# Nanobody substitutions against a Corynebacterium DoxX family protein

The target is a DoxX family protein from Corynebacterium, possibly just one domain of it.

Target sequence: MSSDKARWGLTTLYTVAGFGHFVTPKPFEEIVPTYAPGTARFWNYLSGAGELGTAALLAAPNNKANKYGGLISAALLLAVWPGNFESVRQRLDRPWTEQIGWIARLPLQLPMIHASWKIWKGTTD

The binder is a nanobody, numbered sequentially along its chain rather than by an antibody scheme.

Starting sequence: DVQLVESGGGLVQPGGSLRLSCAASESYPSGYARAWYRQGPGEQRELVAVIYSDGYTHYADSVKGRFTISRDNAKNMVYLLMSNLRPEDTAVYYCNRHRGEPWGQGTQVTVSS

A model of the two together, with the target as the first chain:
């Protein structure tokens, strides 16, 4: 798969998810750990801004911006993975059809991390 | 710095009703799923009911049809309406974030003739 397809795929993902943090904040606030300092709203908005910023780097007509966008994307995906496990834990009492979707998201981060790393290294495989 | 306060417990006769209230401070995240738990004498704490921010509810089998959980997001309140109470419902009832810790003091509900 070309790096351009991966880059635009990630850009689209971060744009949609990033705006989602501001448009529908409650689902994102639900997963903020209780031990995090500050408010769940603060962490939600910070995460959304980070995702939109990553989208901007990946979308920019600048190879350096794209390269660092890949690095930041990989770091973000690794940093939020524990939060995705918390999301599953919180929703164990919901219908099984919802649980399958939440659980399936956990392994899907691996291809996204891989694609982000390929963009960082500048590989055009 | 108390973020959740349970209230409404008391002594009732079998078949009676009580409404428990869970008041949250303004800083308590309204997006958290909220739940009622209970712990009877010598028993482990168990989930009674949960209400998610989107309004979805789930009840323990032992209380289905008798208990109703609800929330008022404007007041940041969660309620548990307990109807047709039985002696086995006697417990300390706790309100918390669903699957959260730590636990408060709770409110005692005693069902006895």
């Amino acid at each position: 798969m070309s790096s351009d397809k991966a880059r635009w795929g990630l850009t689209t993902l971060y744009t949609v998810a990033g705006f989602g943090h501001f448009v529908t904040p409650k689902p994102f606030e639900e997963i903020v750990p209780t031990y995090a300092p500050g408010t769940a709203r603060f962490w939600n908005y910070l995460s959304g801004a980070g995702e939109l910023g990553t989208a901007a780097l990946l979308a920019a007509p600048n190879n350096k911006a794209n390269k660092y966008g890949g690095l930041i994307s990989a770091a973000l995906l690794l940093a939020v993975w524990p939060g995705n496990f918390e999301s599953v834990r919180q929703r164990l009492d919901r219908p099984w059809t919802e649980q399958i979707g939440w659980i399936a998201r956990l392994p899907l981060q691996l291809p996204m991390i891989h694609a982000s790393w390929k963009i960082w290294k500048g590989t055009t495989d | 710095d108390v973020q959740l306060v349970e209230s409404g417990g008391g002594l009732v006769q079998p078949g009676g009703s009580l409404r428990l209230s869970c008041a949250a401070s303004e800083s308590y995240p309204s997006g958290y799923a909220r739940a009622w738990y209970r712990q009877g004498p010598g028993e482990q704490r168990e989930l009674v009911a949960v209400i998610y921010s989107d309004g979805y509810t789930h009840y323990a089998d032992s209380v289905k049809g008798r208990f109703t959980i609800s929330r008022d997001n404007a007041k940041n309140m969660v309620y548990l309406l307990m109807s047709n109470l039985r002696p086995e419902d006697t417990a300390v009832y706790y309100c918390n974030r669903h699957r959260g810790e730590p636990w408060g003091q709770g409110t005692q509900v005693t069902v006895s003739s």

The target site joins two stretches of helix and loop, K26 to T34 and E86 to P95, with A40 nearby. Both mix acidic and basic side chains. All structures and binding outcomes here are computer predictions, not measurements.

At the start, the binder's CDR1 touches target E30, its CDR2 lies against target Q90 and D93 to P95, and its CDR3 reaches both stretches. Each mutant is compared with the template, the best design so far.

## G to D at position 31, Y to T at position 52, R to M at position 97

This mutant is predicted to impair binding, and it has no reliable pose. In the template, binder R97 hydrogen-bonds to the backbone of target E30 and V32 and forms a salt bridge with target E86. Methionine can do neither, a plausible cost, though the other substitutions may contribute.

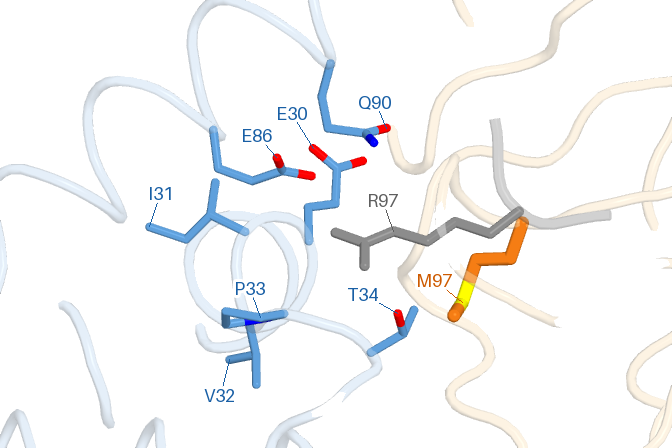
R to M at position 97, overlaid on the template's pose near target E30, V32 and E86, with the old side chain gray, the new one orange and target residues blue. The close-ups each come from a single predicted structure, whose polar contacts are dashed; some don't hold up in repeat predictions, and the text doesn't count them.

## G to D at position 31, S to H at position 53, H to Q at position 98

The combination is computed to be unfavorable, with an uncertain placement. Binder G31 lies close to target K26 and E30, so aspartate there could meet either attraction or repulsion. Replacing binder H98 may also disturb its hydrogen bond to target D93.

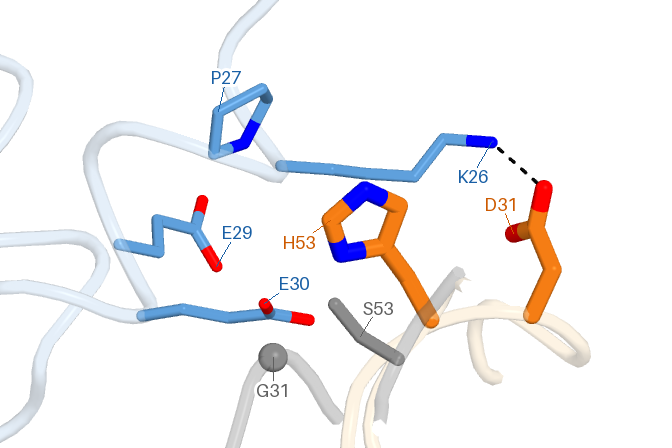
S to H at position 53 and G to D at position 31, near target K26, P27, E29 and E30.

## Y to R at position 52, D to N at position 54, R to Y at position 97

These substitutions are predicted to destabilize the complex, and no dependable pose emerges. They remove the charges that pair binder D54 with target R94 and binder R97 with target E86. Arginine at binder position 52 could also repel target R94.

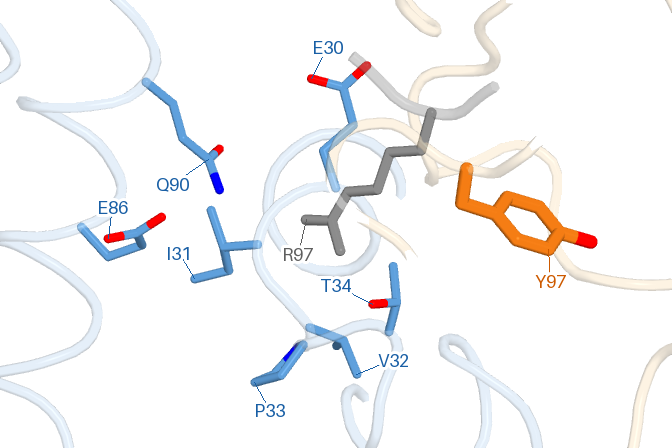
R to Y at position 97, near target E30, V32, T34 and E86.

## Y to T at position 32, Y to L at position 52

Replacing both tyrosines is predicted to be damaging, and the docking is unresolved. In the template, binder Y32 rests on target E30, while binder Y52 lies against target R94 and hydrogen-bonds to the target's Q90 backbone. The smaller replacements probably cannot cover the same surface.

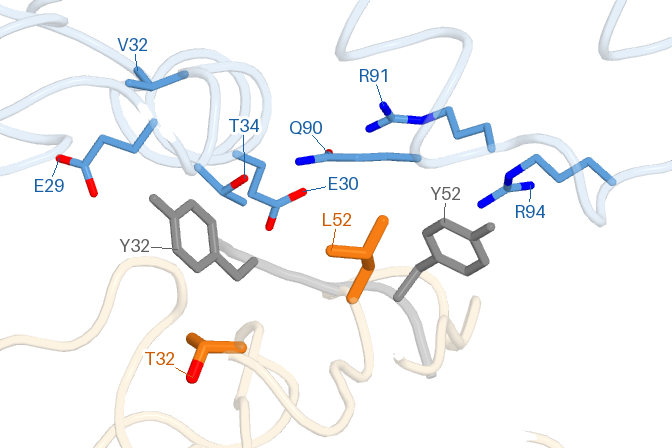
Y to L at position 52 and Y to T at position 32, near target E30, Q90 and R94.

## Y to E at position 56, R to Y at position 97

The pair is predicted to impair binding, with no trustworthy structure to inspect. Binder Y56 offers a flat ring to target R94 and P95. Glutamate could attract the arginine but would cover the proline poorly, and binder R97's charge is again missing.

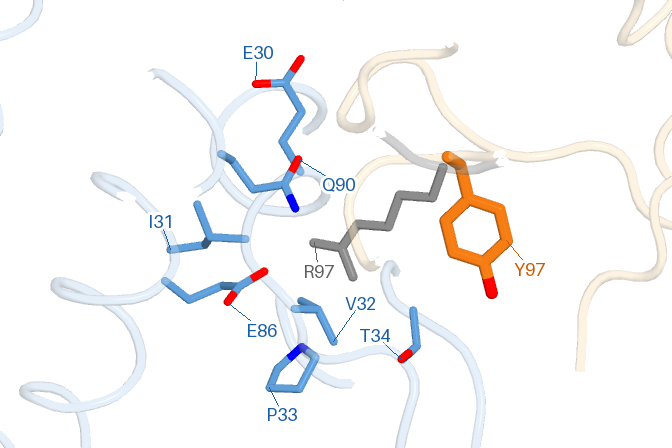
R to Y at position 97, overlaid on the template's pose near target E30, V32 and E86.

## A to K at position 33, Y to E at position 52, H to T at position 98

The computed effect is unfavorable, and the pose is in doubt. Lysine at binder position 33 and glutamate at 52 look complementary to target E30 and R94. Any such attraction seems insufficient alongside the removal of the binder's Y52 and H98 rings.

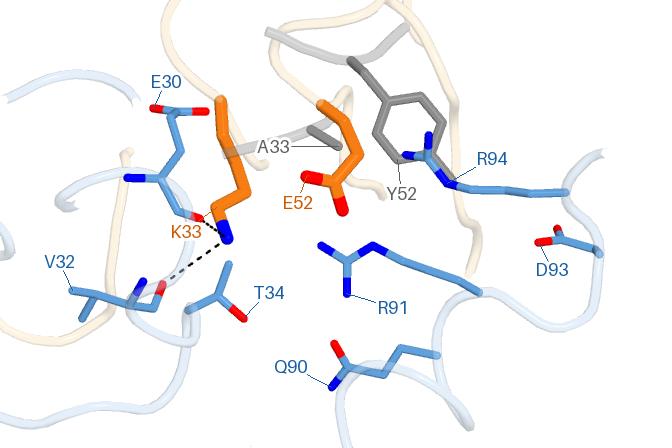
Y to E at position 52 and A to K at position 33, near target E30, Q90 and R94.

## H to N at position 58, H to N at position 98, R to Y at position 99

This set is predicted to destabilize the complex and gives no convincing pose. All three original binder residues contact target D93: H58 by packing, H98 by a hydrogen bond and R99 by a salt bridge. Changing them together may weaken the hold on that loop.

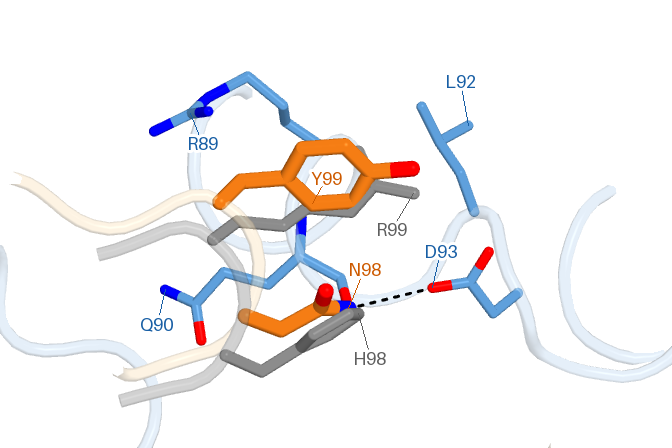
R to Y at position 99 and H to N at position 98, near target R89, Q90, L92 and D93.

## S to Y at position 53, R to Y at position 99

This mutant is predicted to improve binding and becomes the template. Binder S53 only grazes target E30, whereas Y53 lies against target K26, whose long side chain suits an aromatic partner. Binder Y99 gives up arginine's salt bridge with target D93 and its hydrogen bonds to target R89, settling against that arginine and target Q90.

Elsewhere, the backbone of binder G31 gains a hydrogen bond to target E29, and binder R97 loses its salt bridge with target E86. Added packing may outweigh the lost charge pairs, though neither substitution is tested alone. Y99 also appears in the previous mutant, so a poor combination need not condemn each member.

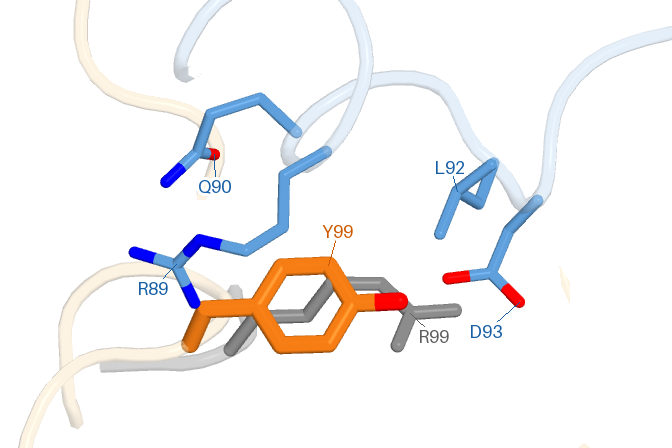
R to Y at position 99, near target R89, Q90, L92 and D93.

## A to T at position 33, Y to W at position 53, G to R at position 100

Together these are predicted to stabilize the complex greatly, and all three enter the template. Binder A33 makes only light contact, but T33 hydrogen-bonds to target E30 through both backbone and side chain. The larger ring of binder W53 extends its packing from target K26 to P27.

Binder G100 has no steady partner. R100 forms a salt bridge with target E86, hydrogen-bonds to the target's E30 backbone and leans on target T34, much as binder R97 does at the start. The nearby positive charge of target R89 is apparently tolerated.

The pose shifts, and binder Y32 gains a hydrogen bond to target E29 while binder S30 and G31 lose theirs. The credit belongs to the whole set.

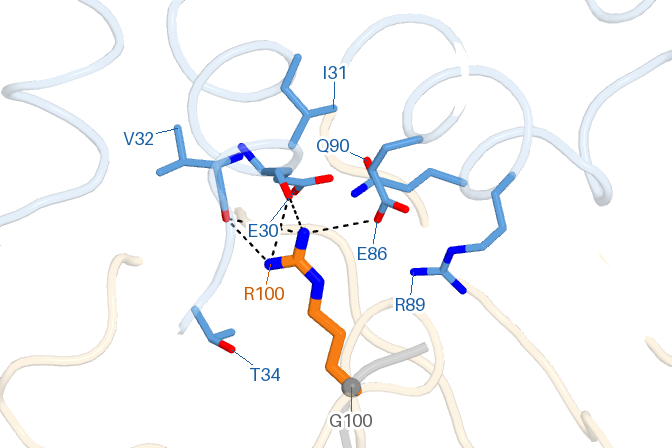
G to R at position 100, near target E30, T34, E86 and R89.

## D to S at position 54, H to L at position 58, R to Y at position 97

Predicted binding is severely impaired. Binder S54 loses the salt bridge to target R94, binder L58 touches target P95 instead of D93, and binder Y97 lacks arginine's hydrogen bond to the target's E30 backbone. The pose moves, and new contacts, including a hydrogen bond from binder Y37 to target D93, apparently fail to compensate.

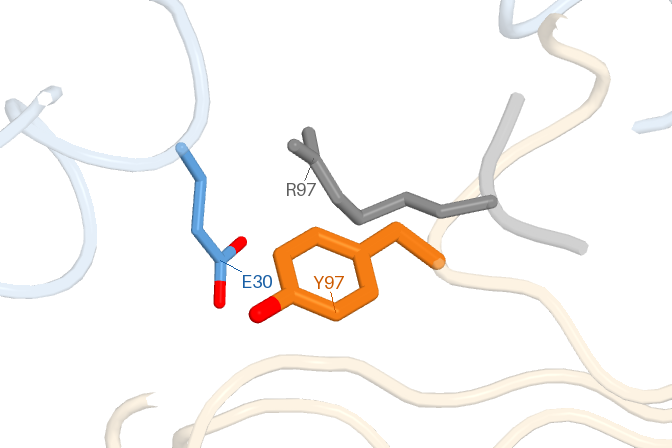
R to Y at position 97, near target E30.

## G to Y at position 31, H to T at position 98

This pair is computed to be strongly unfavorable. Binder Y31 gains packing against target K26 and a hydrogen bond to target E29, but binder Y32 loses those same contacts, so little seems gained. In the template, binder H98 hydrogen-bonds to both target E30 and Q90, bridging the two stretches. The shorter threonine reaches only Q90.

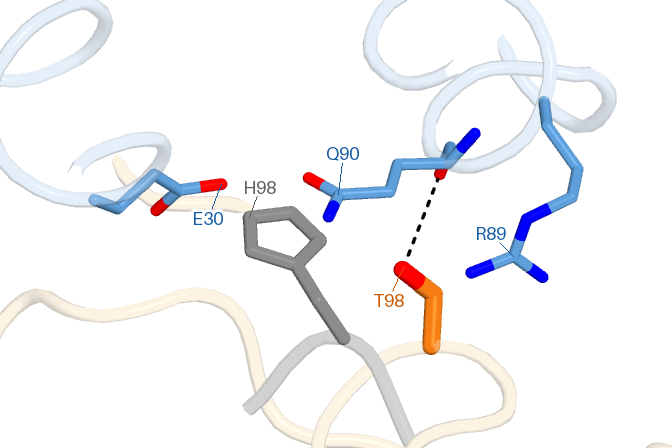
H to T at position 98, near target E30, R89 and Q90.

## Y to F at position 32, R to Y at position 100

The prediction is a large destabilization of the complex. Lacking a hydroxyl, binder F32 cannot hydrogen-bond to target E29, and it also leaves target K26. Binder Y100 touches target E86 but has no charge for a salt bridge. Binder H98 loses its hydrogen bond to target E30 as well, suggesting that the disturbance spreads.

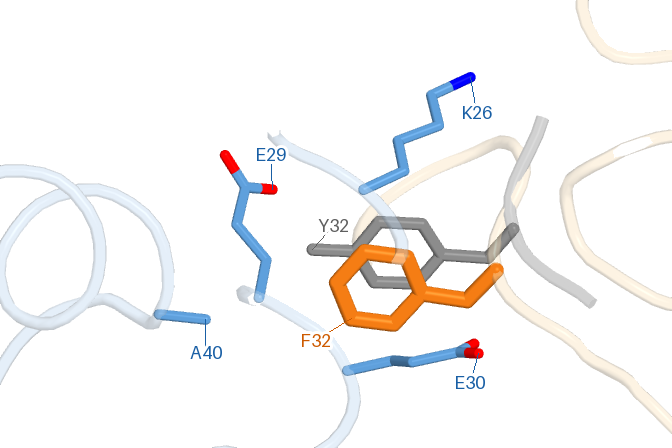
Y to F at position 32, near target K26, E29, E30 and A40.

## Y to F at position 32, E to R at position 101

These substitutions are predicted to be highly damaging. Binder F32 keeps its packing this time but again lacks the hydrogen bond to target E29, and binder H98 lets go of target E30. Binder position 101 has no steady target contact before or after. That points toward the missing hydroxyl, although the charge reversal could act indirectly.

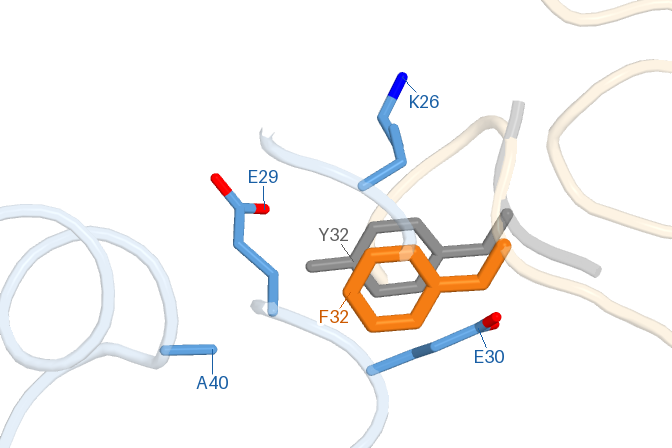
Y to F at position 32, near target K26, E29, E30 and A40.

## S to E at position 30, R to K at position 97, E to S at position 101

The mutant is predicted to impair binding sharply. Binder K97 keeps the positive charge and still touches target E30, but loses the hydrogen bond to its backbone, so arginine's shape may matter. Binder positions 30 and 101 remain peripheral, while binder H98 again loses its hydrogen bond to target E30.

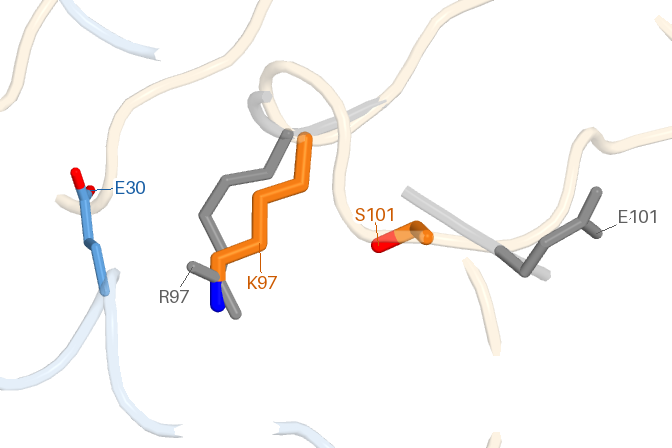
R to K at position 97 and E to S at position 101, near target E30.

## G to P at position 31, D to V at position 54, Y to I at position 99

This combination is computed to be very unfavorable and cannot be placed reliably. Valine at binder position 54 cannot form the salt bridge with target R94, and proline at 31 may constrain CDR1 where glycine allows flexibility.

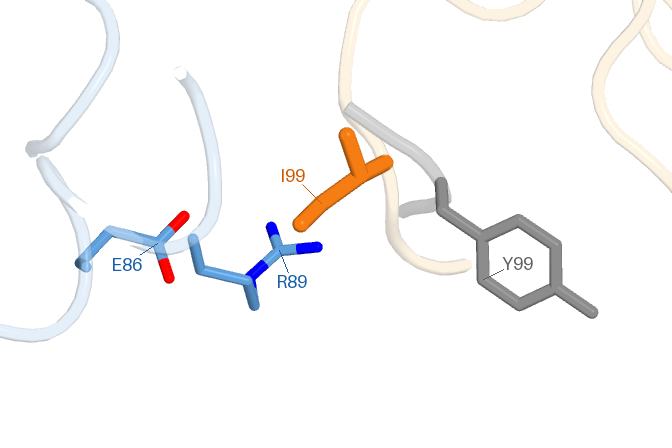
Y to I at position 99, overlaid on the template's pose near target E86 and R89.

## S to V at position 30, Y to I at position 99

Here the complex is predicted to be greatly destabilized. Binder V30 skims target K26 just as serine does, and binder I99 loses only a faint contact with target R89. These local changes do not explain so large an effect. It may be indirect, since binder H98 loses its hydrogen bond to target E30, and binder L47 and Y52 leave target D93.

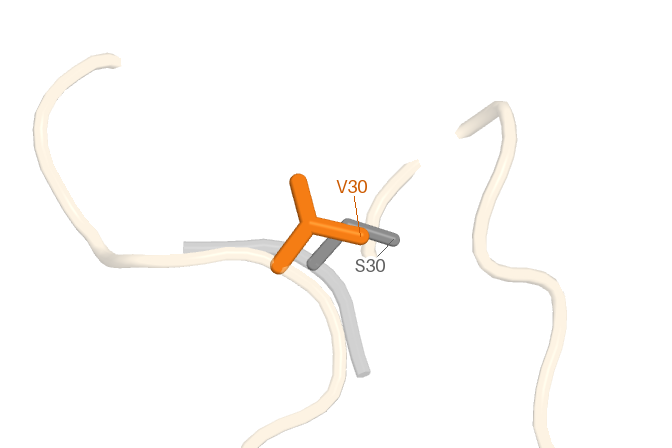
S to V at position 30, with no target residue close enough to be drawn.

## G to A at position 31, D to Y at position 54, H to K at position 98

A severe loss of binding is predicted, with no credible pose. Binder D54's charge is gone again. Lysine at binder position 98 could attract target E30, but probably cannot reproduce histidine's bridge to target Q90.

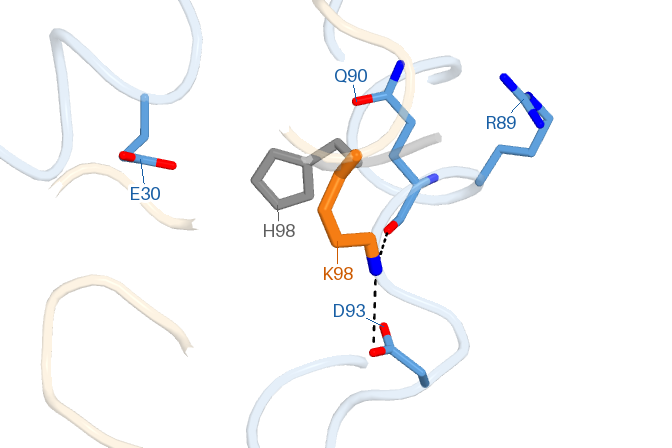
H to K at position 98, near target E30, R89, Q90 and D93.

## W to H at position 53, Y to Q at position 56, R to Y at position 100

The set is predicted to be very damaging, and its geometry is uncertain. Smaller side chains at binder positions 53 and 56 likely offer less surface to target P27 and P95. Binder Y100 cannot supply the charge that pairs with target E86.

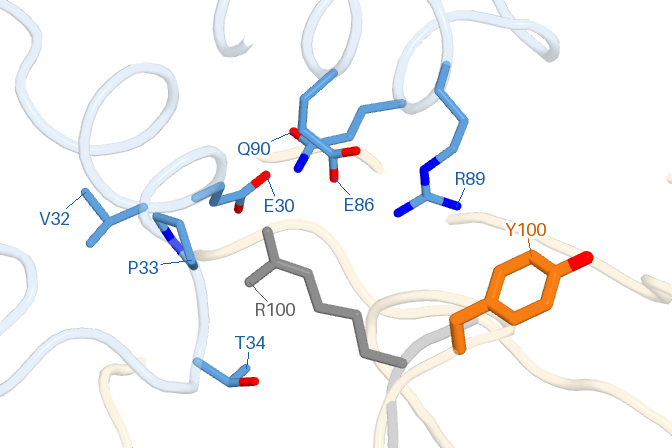
R to Y at position 100, overlaid on the template's pose near target E30, T34, E86 and R89.

## Y to S at position 52, D to M at position 54

This mutant is computed to be highly unfavorable, and no pose is well supported. In the template, binder Y52 and D54 both engage target R94, one with a ring and the other with a charge. Serine and methionine supply neither feature.

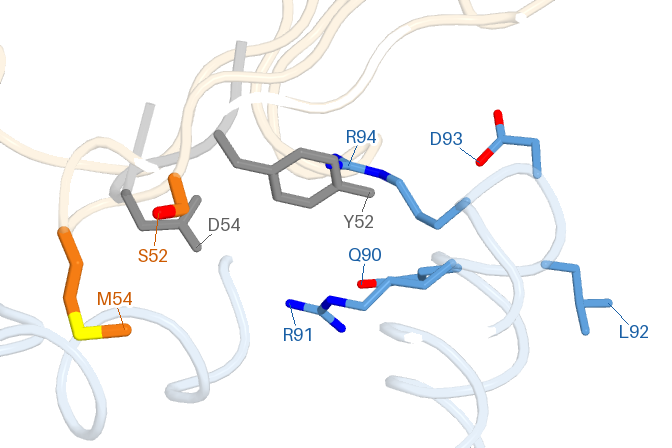
Y to S at position 52 and D to M at position 54, near target Q90, D93 and R94.

## The best design and what the target favors

The best design carries A to T at position 33, S to W at position 53, R to Y at position 99 and G to R at position 100. It is predicted to bind far better than the start, with a confidently modelled interface.

Best sequence: DVQLVESGGGLVQPGGSLRLSCAASESYPSGYTRAWYRQGPGEQRELVAVIYWDGYTHYADSVKGRFTISRDNAKNMVYLLMSNLRPEDTAVYYCNRHYREPWGQGTQVTVSS

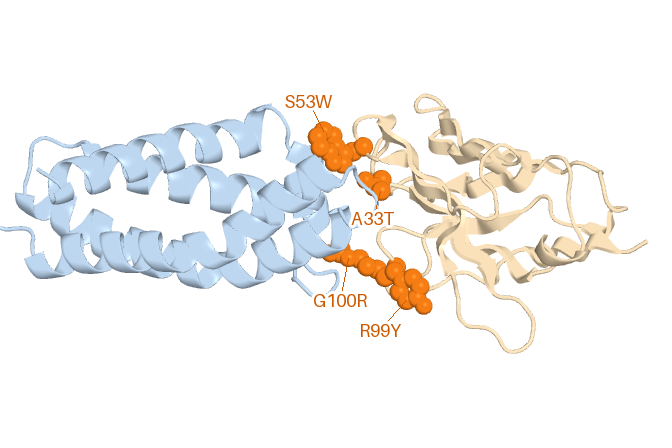
The whole complex, with the target pale blue, the binder pale orange and side chains that differ from the start as orange spheres.

Every mutant changes several residues, so preferences at single positions are inferences. The predictions favor hydrogen-bonding side chains around the target's acidic helix: binder Y32 for target E29, and binder T33, R97 and H98 for target E30, with the histidine also reaching target Q90. They favor opposite charges where binder R100 meets target E86 and binder D54 meets target R94. They also favor broad rings, with binder W53 over target K26 and P27, and binder Y52, Y56 and H58 along target D93 to P95.

The predictions discourage shrinking those rings, neutralizing those charge pairs or separating binder H98 from target E30. Even conservative substitutions, such as Y to F at position 32 or R to K at position 97, remove hydrogen bonds and appear only in mutants predicted to bind much more weakly.